Side-chain swaps in an antibody against a CDGSH iron-sulfur protein

The target, a CDGSH iron-sulfur domain-containing protein from Adonisia turfae: MADTEIFVLDNGPLIVKGEFSVTDGDKQPYPKQEQVALCRCGASSNKPFCDGAHGKAGFEATERAPGD

The starting antibody Fv: VH: QVQLQQSGPEDVKPGASVKISCKASGYSFDLVYHQYNWVKQSPGKGLEWLAHISNYGFQVYNPSLKSRATLTVDKSSSTVYLELRSLTSEDSSVYYCAREDTITSEYGMDYWGQGTTVTVSS VL: DIVMTQTPSSLPVSLGDQASISCRSSQSLLFKKGIYVLEWYLQKPGQSPKLLIYKASNRYSGVPDRFSGSGSGTDFTLKISRVEAEDLGIYYCFQDVEDPYTFGAGTKLELK

Backbone model:
Amino acid sequence: MADTEIFVLDNGPLIVKGEFSVTDGDKQPYPKQEQVALCRCGASSNKPFCDGAHGKAGFEATERAPGD
Amino acid sequence: QVQLQQSGPEDVKPGASVKISCKASGYSFDLVYHQYNWVKQSPGKGLEWLAHISNYGFQVYNPSLKSRATLTVDKSSSTVYLELRSLTSEDSSVYYCAREDTITSEYGMDYWGQGTTVTVSS
Amino acid sequence: DIVMTQTPSSLPVSLGDQASISCRSSQSLLFKKGIYVLEWYLQKPGQSPKLLIYKASNRYSGVPDRFSGSGSGTDFTLKISRVEAEDLGIYYCFQDVEDPYTFGAGTKLELK
């Protein structure tokens, strides 16, 4: 089975763990990591990676997966 | 409990290098949730932010360091290092490491090491 | 670089006094949505700095409510409603809006 987990942190980034790759708009890969935080708020100065800007920007998102 | 334990005092001569360690304990060490800052305090003077290392190994340095500093991390020992090169008497200071949770909290530098005194004397 | 100017540099007080410390930045500390990324730290004699206030006005966990931060734009204030002996030390403001991140020069709160 796929060993990739994406945790959607309330008011924060996407936390990605496991086997994955991140590629840019020209499909060129970023160097591999076992875990990263990806920007969800759009305010990071180091996109696509989170730099904590979500807190400074007052980003709010608390979505939940649908039941059953 | 969260603790940052820094290496002991350094007495060195001008032109030398030092490597200061900051060992984390009391939590699961990583760079994804935590950013590690270094802050300088000269005798009788205020605080100066020097550098940090964070998510994806991203490093930011104060230009005042003039490219004389390097941050490294040893994940297996939960230790962050600051190396300062080409030291002068102006580098004689106390150096602090400080952690902040940039991901789940919004607080700033809430845990600090005890400081490491570096003395550069001719 | 954002210059952080603290006044006064030294503030002599008696225990029980109200104290007020000013921090002025050379440019706005607004990030977004009315959030000012300004922090206050206290360094007691012989100790490491400790976080008191974040985002201009929010007290860090465990900080007594006699400490309050306020301000907007470029002008910020830390107030202590009743100074206690444990409050003595040097107070620093700090901006985390734009690198290089910068501290004010400090305000020493000391007994008369």

The site spans strands, loops and a short helix. Initially, the heavy chain covers target strand residues P13, I15 and Q35 to A37, while the light chain meets the helix from A53 to A57. Numbering is sequential along each chain. None of these antibodies has been made or tested; all structures and outcomes are computed. Each round alters the parent sequence, the best design so far.

Q: In round 1, do heavy-chain F58R and light-chain F31L and V37I leave predicted binding better or worse?

A: Far worse. In the parent sequence, heavy-chain F58 touches target N46, light-chain F31 lies against target A53, K56 and A57, and light-chain V37 also meets K56. The variant cannot be placed reliably, perhaps because two broad aromatic surfaces disappear together.

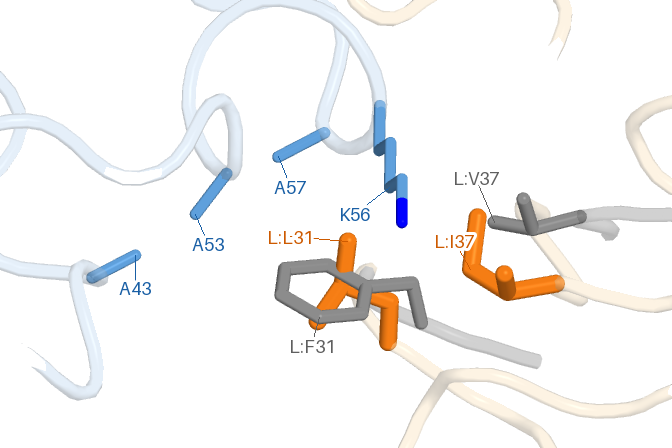
Light-chain F31L and V37I near target A43, A53, K56 and A57, with old side chains gray, new ones orange and target residues blue. The close-ups each come from a single predicted structure, whose polar contacts are dashed; the text follows the consensus of the predictions, so the two can differ.

Q: Is the round 2 variant, light-chain F31Y, K33L and V37W, likely to gain or lose affinity?

A: Likely to lose it. Leucine cannot reproduce the lysine's hydrogen bond to the target G58 backbone, and the larger aromatics may crowd target K56, though the new pose is uncertain.

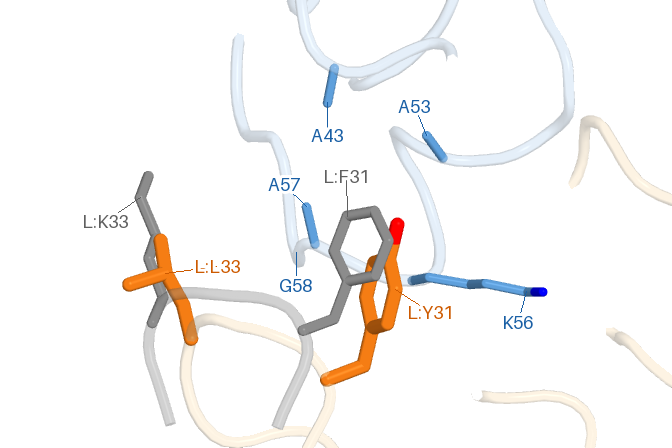
Light-chain F31Y and K33L near target A53, K56, A57 and G58.

Q: With light-chain F31N and D96S, is the round 3 variant predicted to hold on more tightly?

A: Seemingly not; its grip loosens greatly. Serine lacks the charge for the aspartate's salt bridge with target K56, and asparagine offers the helix no ring. Either could matter, as no dependable pose emerges.

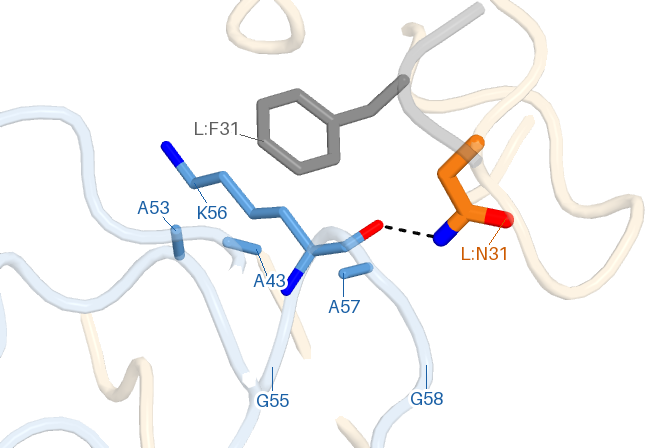
Light-chain F31N near target A43, A53, K56 and A57.

Q: In round 4, is predicted binding worse or better with heavy-chain Y56F and light-chain K32V and K33N?

A: Better, and all three carry forward. The pose shifts, and heavy-chain residue 56 trades target Q33 and F49 for I15, Q35 and A37, a partly nonpolar patch that plausibly suits phenylalanine. Light-chain V32 keeps contact with target A57, while light-chain N33 hydrogen-bonds to that residue's backbone instead of G58's. Heavy-chain L31 gains target F7, and heavy-chain Y33 leaves target I15 for P13 and A37. No single swap can take the credit.

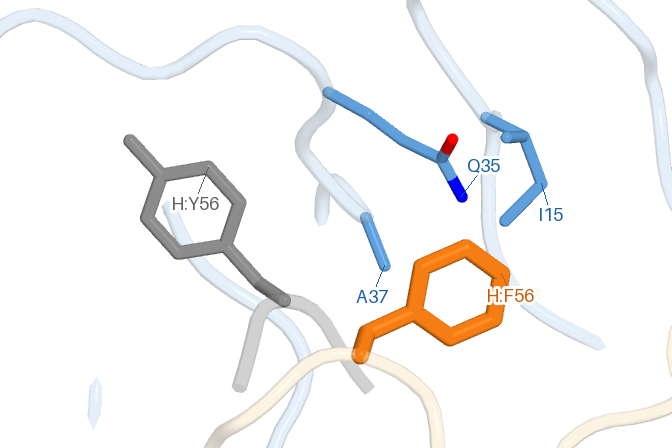
Heavy-chain Y56F near target I15, Q35 and A37, with the old binder laid onto the new pose.

Q: Are round 5's heavy-chain T102R and light-chain F31L and N33R favourable or unfavourable for modelled binding?

A: Strongly unfavourable. Beforehand, heavy-chain T102 hydrogen-bonds to target H54, light-chain N33 bonds to the target A57 backbone, and light-chain F31 covers target A43 and the helix. Long, charged arginines may not fit where short polar residues do, but the variant's placement is unresolved.

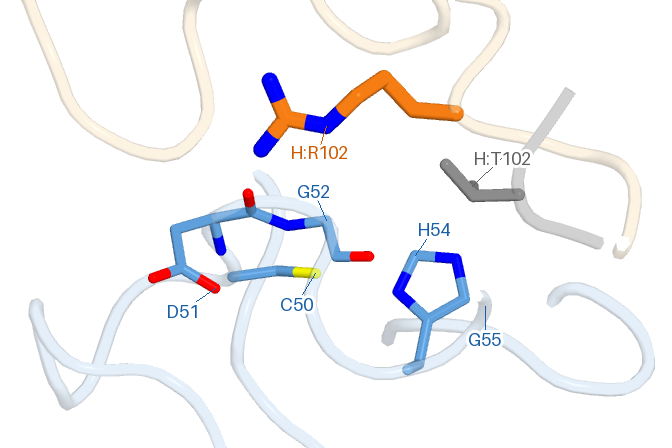
Heavy-chain T102R near target D51, G52, H54 and G55.

Q: In round 6, do light-chain I35E and K55Y weaken or strengthen the predicted grip?

A: They weaken it. The isoleucine rests against target A57, whereas glutamate finds no lasting partner. Tyrosine keeps the lysine's bond to the target G55 backbone and adds bonds to the K56 and G58 backbones. However, heavy-chain Y33 loses its bond to target C50, and light-chain F31 and V32 lose target A53 and A57, respectively. The new hydrogen bonds apparently fail to repay these losses.

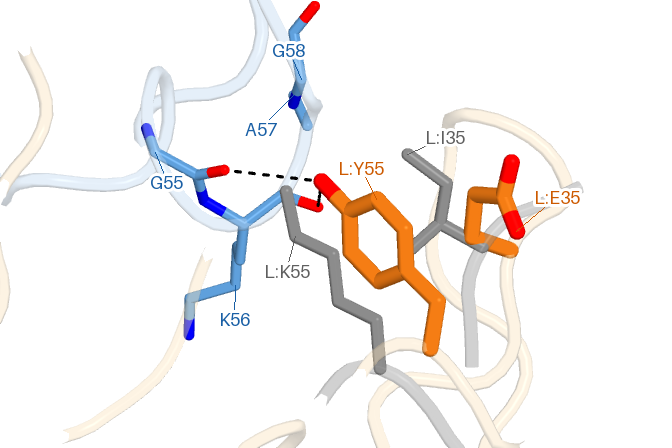
Light-chain K55Y and I35E near target G55, K56, A57 and G58.

Q: Do heavy-chain Y33G and light-chain N33L and D96F, in round 7, leave computed binding better or worse?

A: Far worse. Heavy-chain Y33 nestles among target P13, A37, C50, D51, G52 and H54, hydrogen-bonding to the C50 backbone. Glycine probably leaves a cavity, while the light-chain swaps remove the groups that bond to target A57 and pair with K56's charge. No reliable pose confirms this.

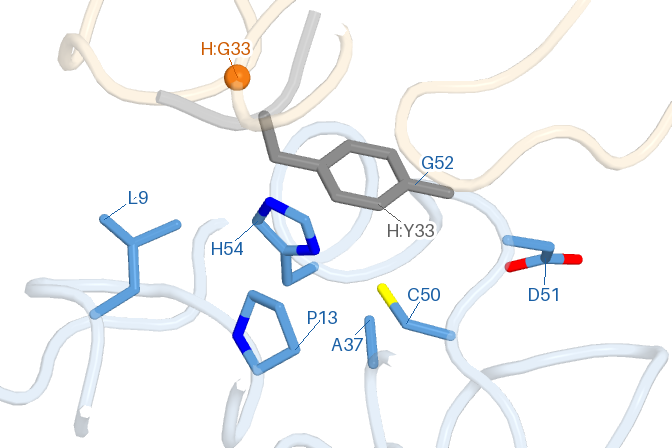
Heavy-chain Y33G near target P13, A37, C50 and H54.

Q: Is affinity likely to rise or fall in round 8, with light-chain F31I and D96S?

A: Likely to fall sharply. The new contacts are uncertain, but as in round 3, both the ring and the charge beside target K56 are gone. Keeping light-chain position 31 hydrophobic does not rescue that combination.

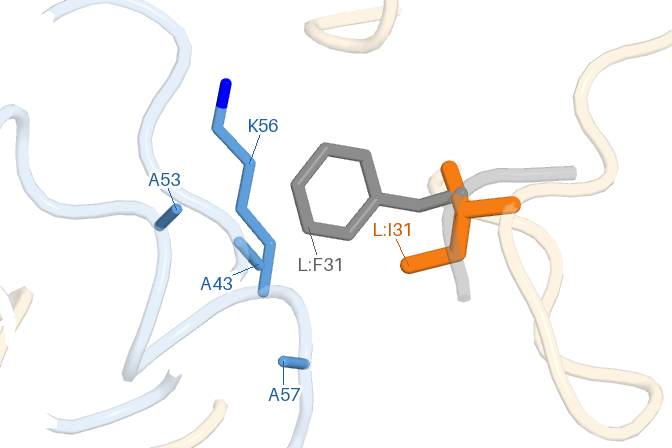
Light-chain F31I near target A43, A53, K56 and A57, with the variant laid onto the earlier design's pose.

Q: Do round 9's heavy-chain Y33I and I103V tighten the modelled hold?

A: Seemingly not; it loosens. Of the tyrosine's partners, isoleucine retains only target P13. Heavy-chain I103 contacts target L9 and bonds through its backbone to N11, but valine merely grazes them. Heavy-chain L31 also loses target F7. The smaller side chains appear to underfill the site.

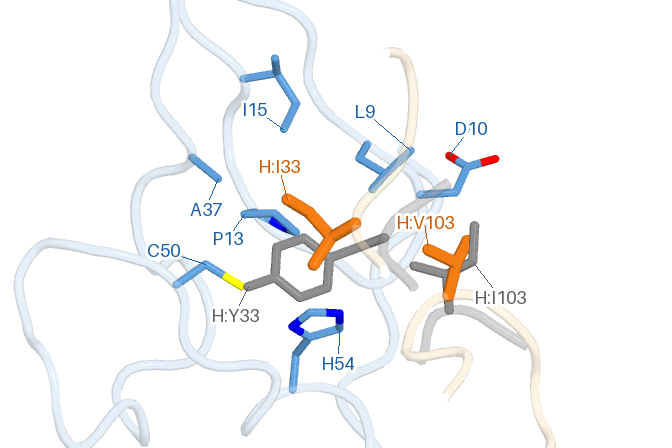
Heavy-chain Y33I and I103V near target L9, P13, A37, C50 and H54.

Q: Is predicted binding worse or better in round 10, with heavy-chain L31S and light-chain V37L?

A: Neither; it is about unchanged, and the parent sequence stays. Serine only brushes target F7, where leucine sits snugly, while the new light-chain leucine meets target K56 as valine does. Light-chain F31 loses target A53. The F7 contact seems dispensable, unless the swaps offset each other.

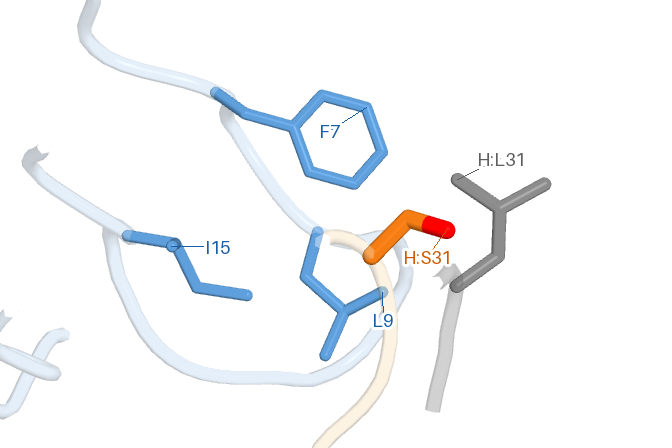
Heavy-chain L31S near target F7, L9 and I15.

Q: In round 11, are heavy-chain F56Y and I103T favourable or unfavourable for computed binding?

A: Neither; they look neutral and are not kept. Tyrosine retains target I15 and Q35 but loses A37, and threonine retains target L9 but loses the bond to N11. Either ring seems acceptable at heavy-chain 56, which cautions against crediting round 4 to that position alone.

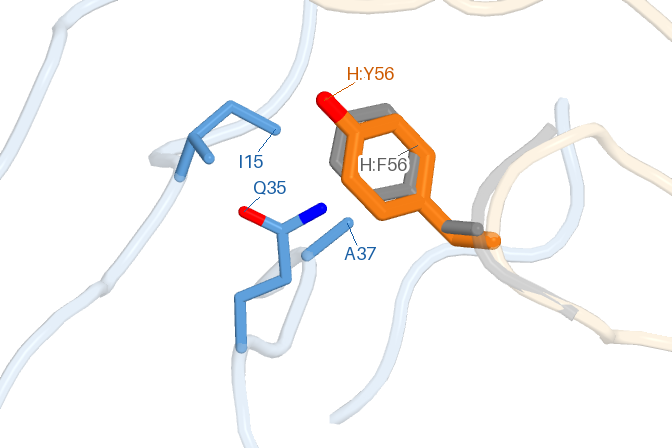
Heavy-chain F56Y near target I15, Q35 and A37.

Q: Would round 12's heavy-chain F58L and light-chain F31V weaken or strengthen the expected grip?

A: They weaken it greatly. Heavy-chain F58 lies against target N46 and D51, and light-chain F31 against the helix. Smaller aliphatic side chains may not span these surfaces, though the variant has no trustworthy pose to inspect.

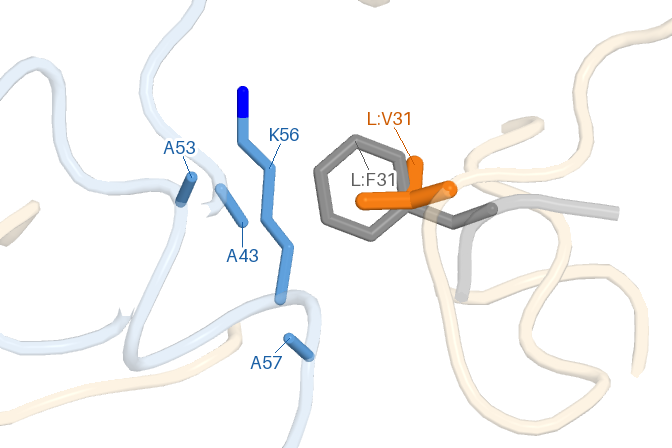
Light-chain F31V near target A43, A53, K56 and A57.

Q: In round 13, do heavy-chain H34I and G57N leave predicted binding better or worse?

A: Better, and both join the parent sequence. Neither position touches the target consistently, before or after. Elsewhere, heavy-chain T102 loses a hydrogen bond to target H54 and heavy-chain I103 loses target L9, so the contacts do not explain the gain.

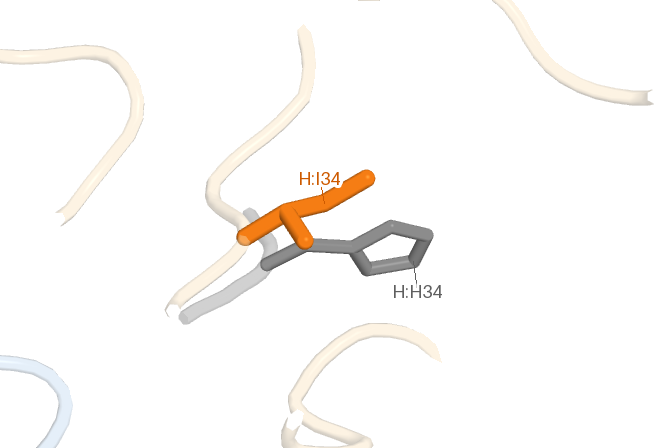
Heavy-chain H34I, with no target residue close enough to be drawn.

Q: Is the round 14 variant, light-chain F31I and Y101P, likely to gain or lose affinity?

A: Likely to lose a great deal. Proline cannot supply the tyrosine's hydrogen bond to target K56 and may distort its loop, while isoleucine replaces the ring on the helix. Where this variant sits is unclear.

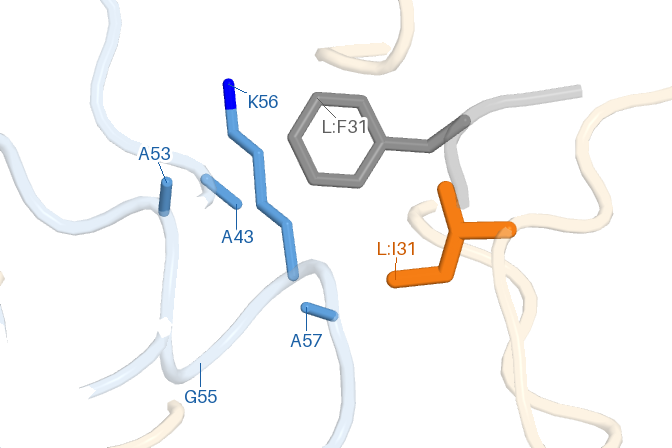
Light-chain F31I near target A43, A53, G55, K56 and A57.

Q: With heavy-chain L31F and Y33S and light-chain F31R, is the round 15 variant expected to hold on more tightly?

A: Seemingly not; its grip is far looser. The parent sequence uses these positions to contact target F7, the pocket around C50, and the helix, respectively. Losing the rings at the latter two sites is a plausible cause, although no convincing pose is available.

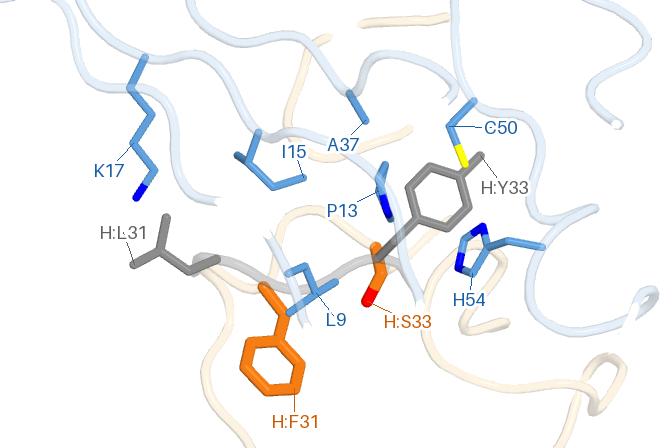
Heavy-chain Y33S and L31F near target L9, P13, I15, A37 and C50.

Q: In round 16, is modelled binding worse or better with heavy-chain V32L and F56S?

A: Far worse. Phenylalanine covers target I15, Q35, V36 and A37, whereas serine only skims target Q33 and A37. Leucine takes over much of that patch, which valine hardly reaches, but heavy-chain D30 loses its salt bridge to target K17, and heavy-chain L31 and Y33 lose target F7 and P13, respectively. Despite some new contacts elsewhere, filling the patch from another loop appears a poor substitute.

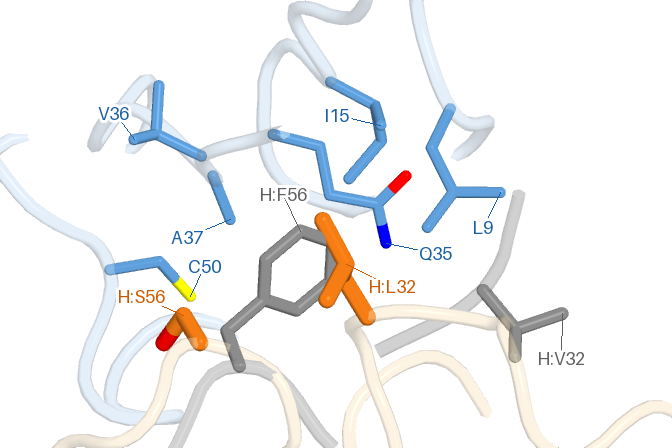
Heavy-chain F56S and V32L near target I15, Q35, V36 and A37.

Q: Are round 17's heavy-chain Q35L and F58Y favourable or unfavourable for predicted binding?

A: Favourable, and both are kept. Leucine gives up the glutamine's hydrogen bond to the target G52 backbone and makes only glancing contact, while tyrosine meets target N46 and D51 as phenylalanine does. Light-chain Y101 also loses its bond to target K56. These contacts leave the improvement unexplained.

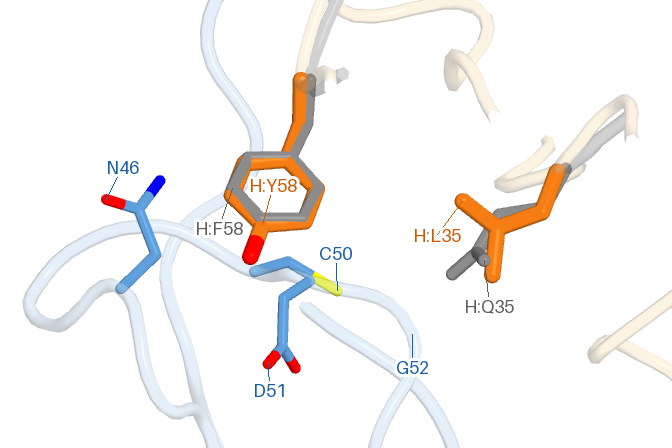
Heavy-chain F58Y and Q35L near target N46, C50, D51 and G52.

The best design carries heavy-chain H34I, Q35L, Y56F, G57N and F58Y with light-chain K32V and K33N. It has a confidently modelled interface and is predicted to bind far better than the start.

Its sequence: VH: QVQLQQSGPEDVKPGASVKISCKASGYSFDLVYILYNWVKQSPGKGLEWLAHISNFNYQVYNPSLKSRATLTVDKSSSTVYLELRSLTSEDSSVYYCAREDTITSEYGMDYWGQGTTVTVSS VL: DIVMTQTPSSLPVSLGDQASISCRSSQSLLFVNGIYVLEWYLQKPGQSPKLLIYKASNRYSGVPDRFSGSGSGTDFTLKISRVEAEDLGIYYCFQDVEDPYTFGAGTKLELK

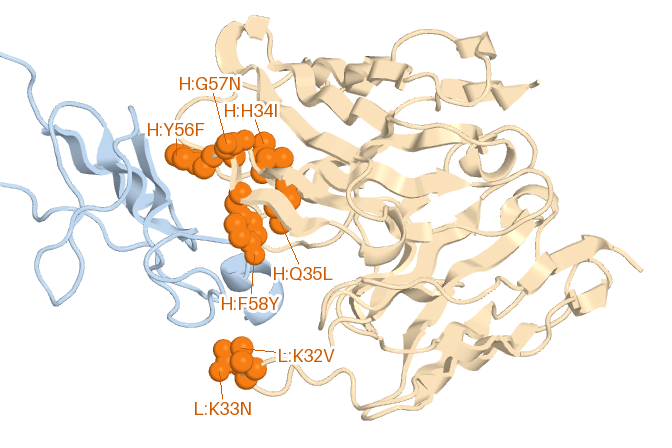
The whole final complex, with the target pale blue, the binder pale orange and side chains that differ from the start as orange spheres.

Against the target's strands and loops, the predictions favour heavy-chain aromatics: tyrosine at 33 to fill the pocket and bond to the target C50 backbone, and phenylalanine or tyrosine both at 56, over target I15 and Q35, and at 58, beside target N46 and D51.

At the helix, they favour light-chain F31 across the surface, an acidic light-chain D96 paired with target K56, and a small, polar heavy-chain T102 at target H54. Around target A57, the preferred combination is light-chain V32 and I35 for nonpolar contact and light-chain N33 for a backbone hydrogen bond.

They discourage shrinking those rings, removing that acid, or adding hydrogen bonds at the expense of close packing. Every variant replacing light-chain F31 fares worse, even with tyrosine. Because swaps always come in groups, each preference for a single position remains an inference.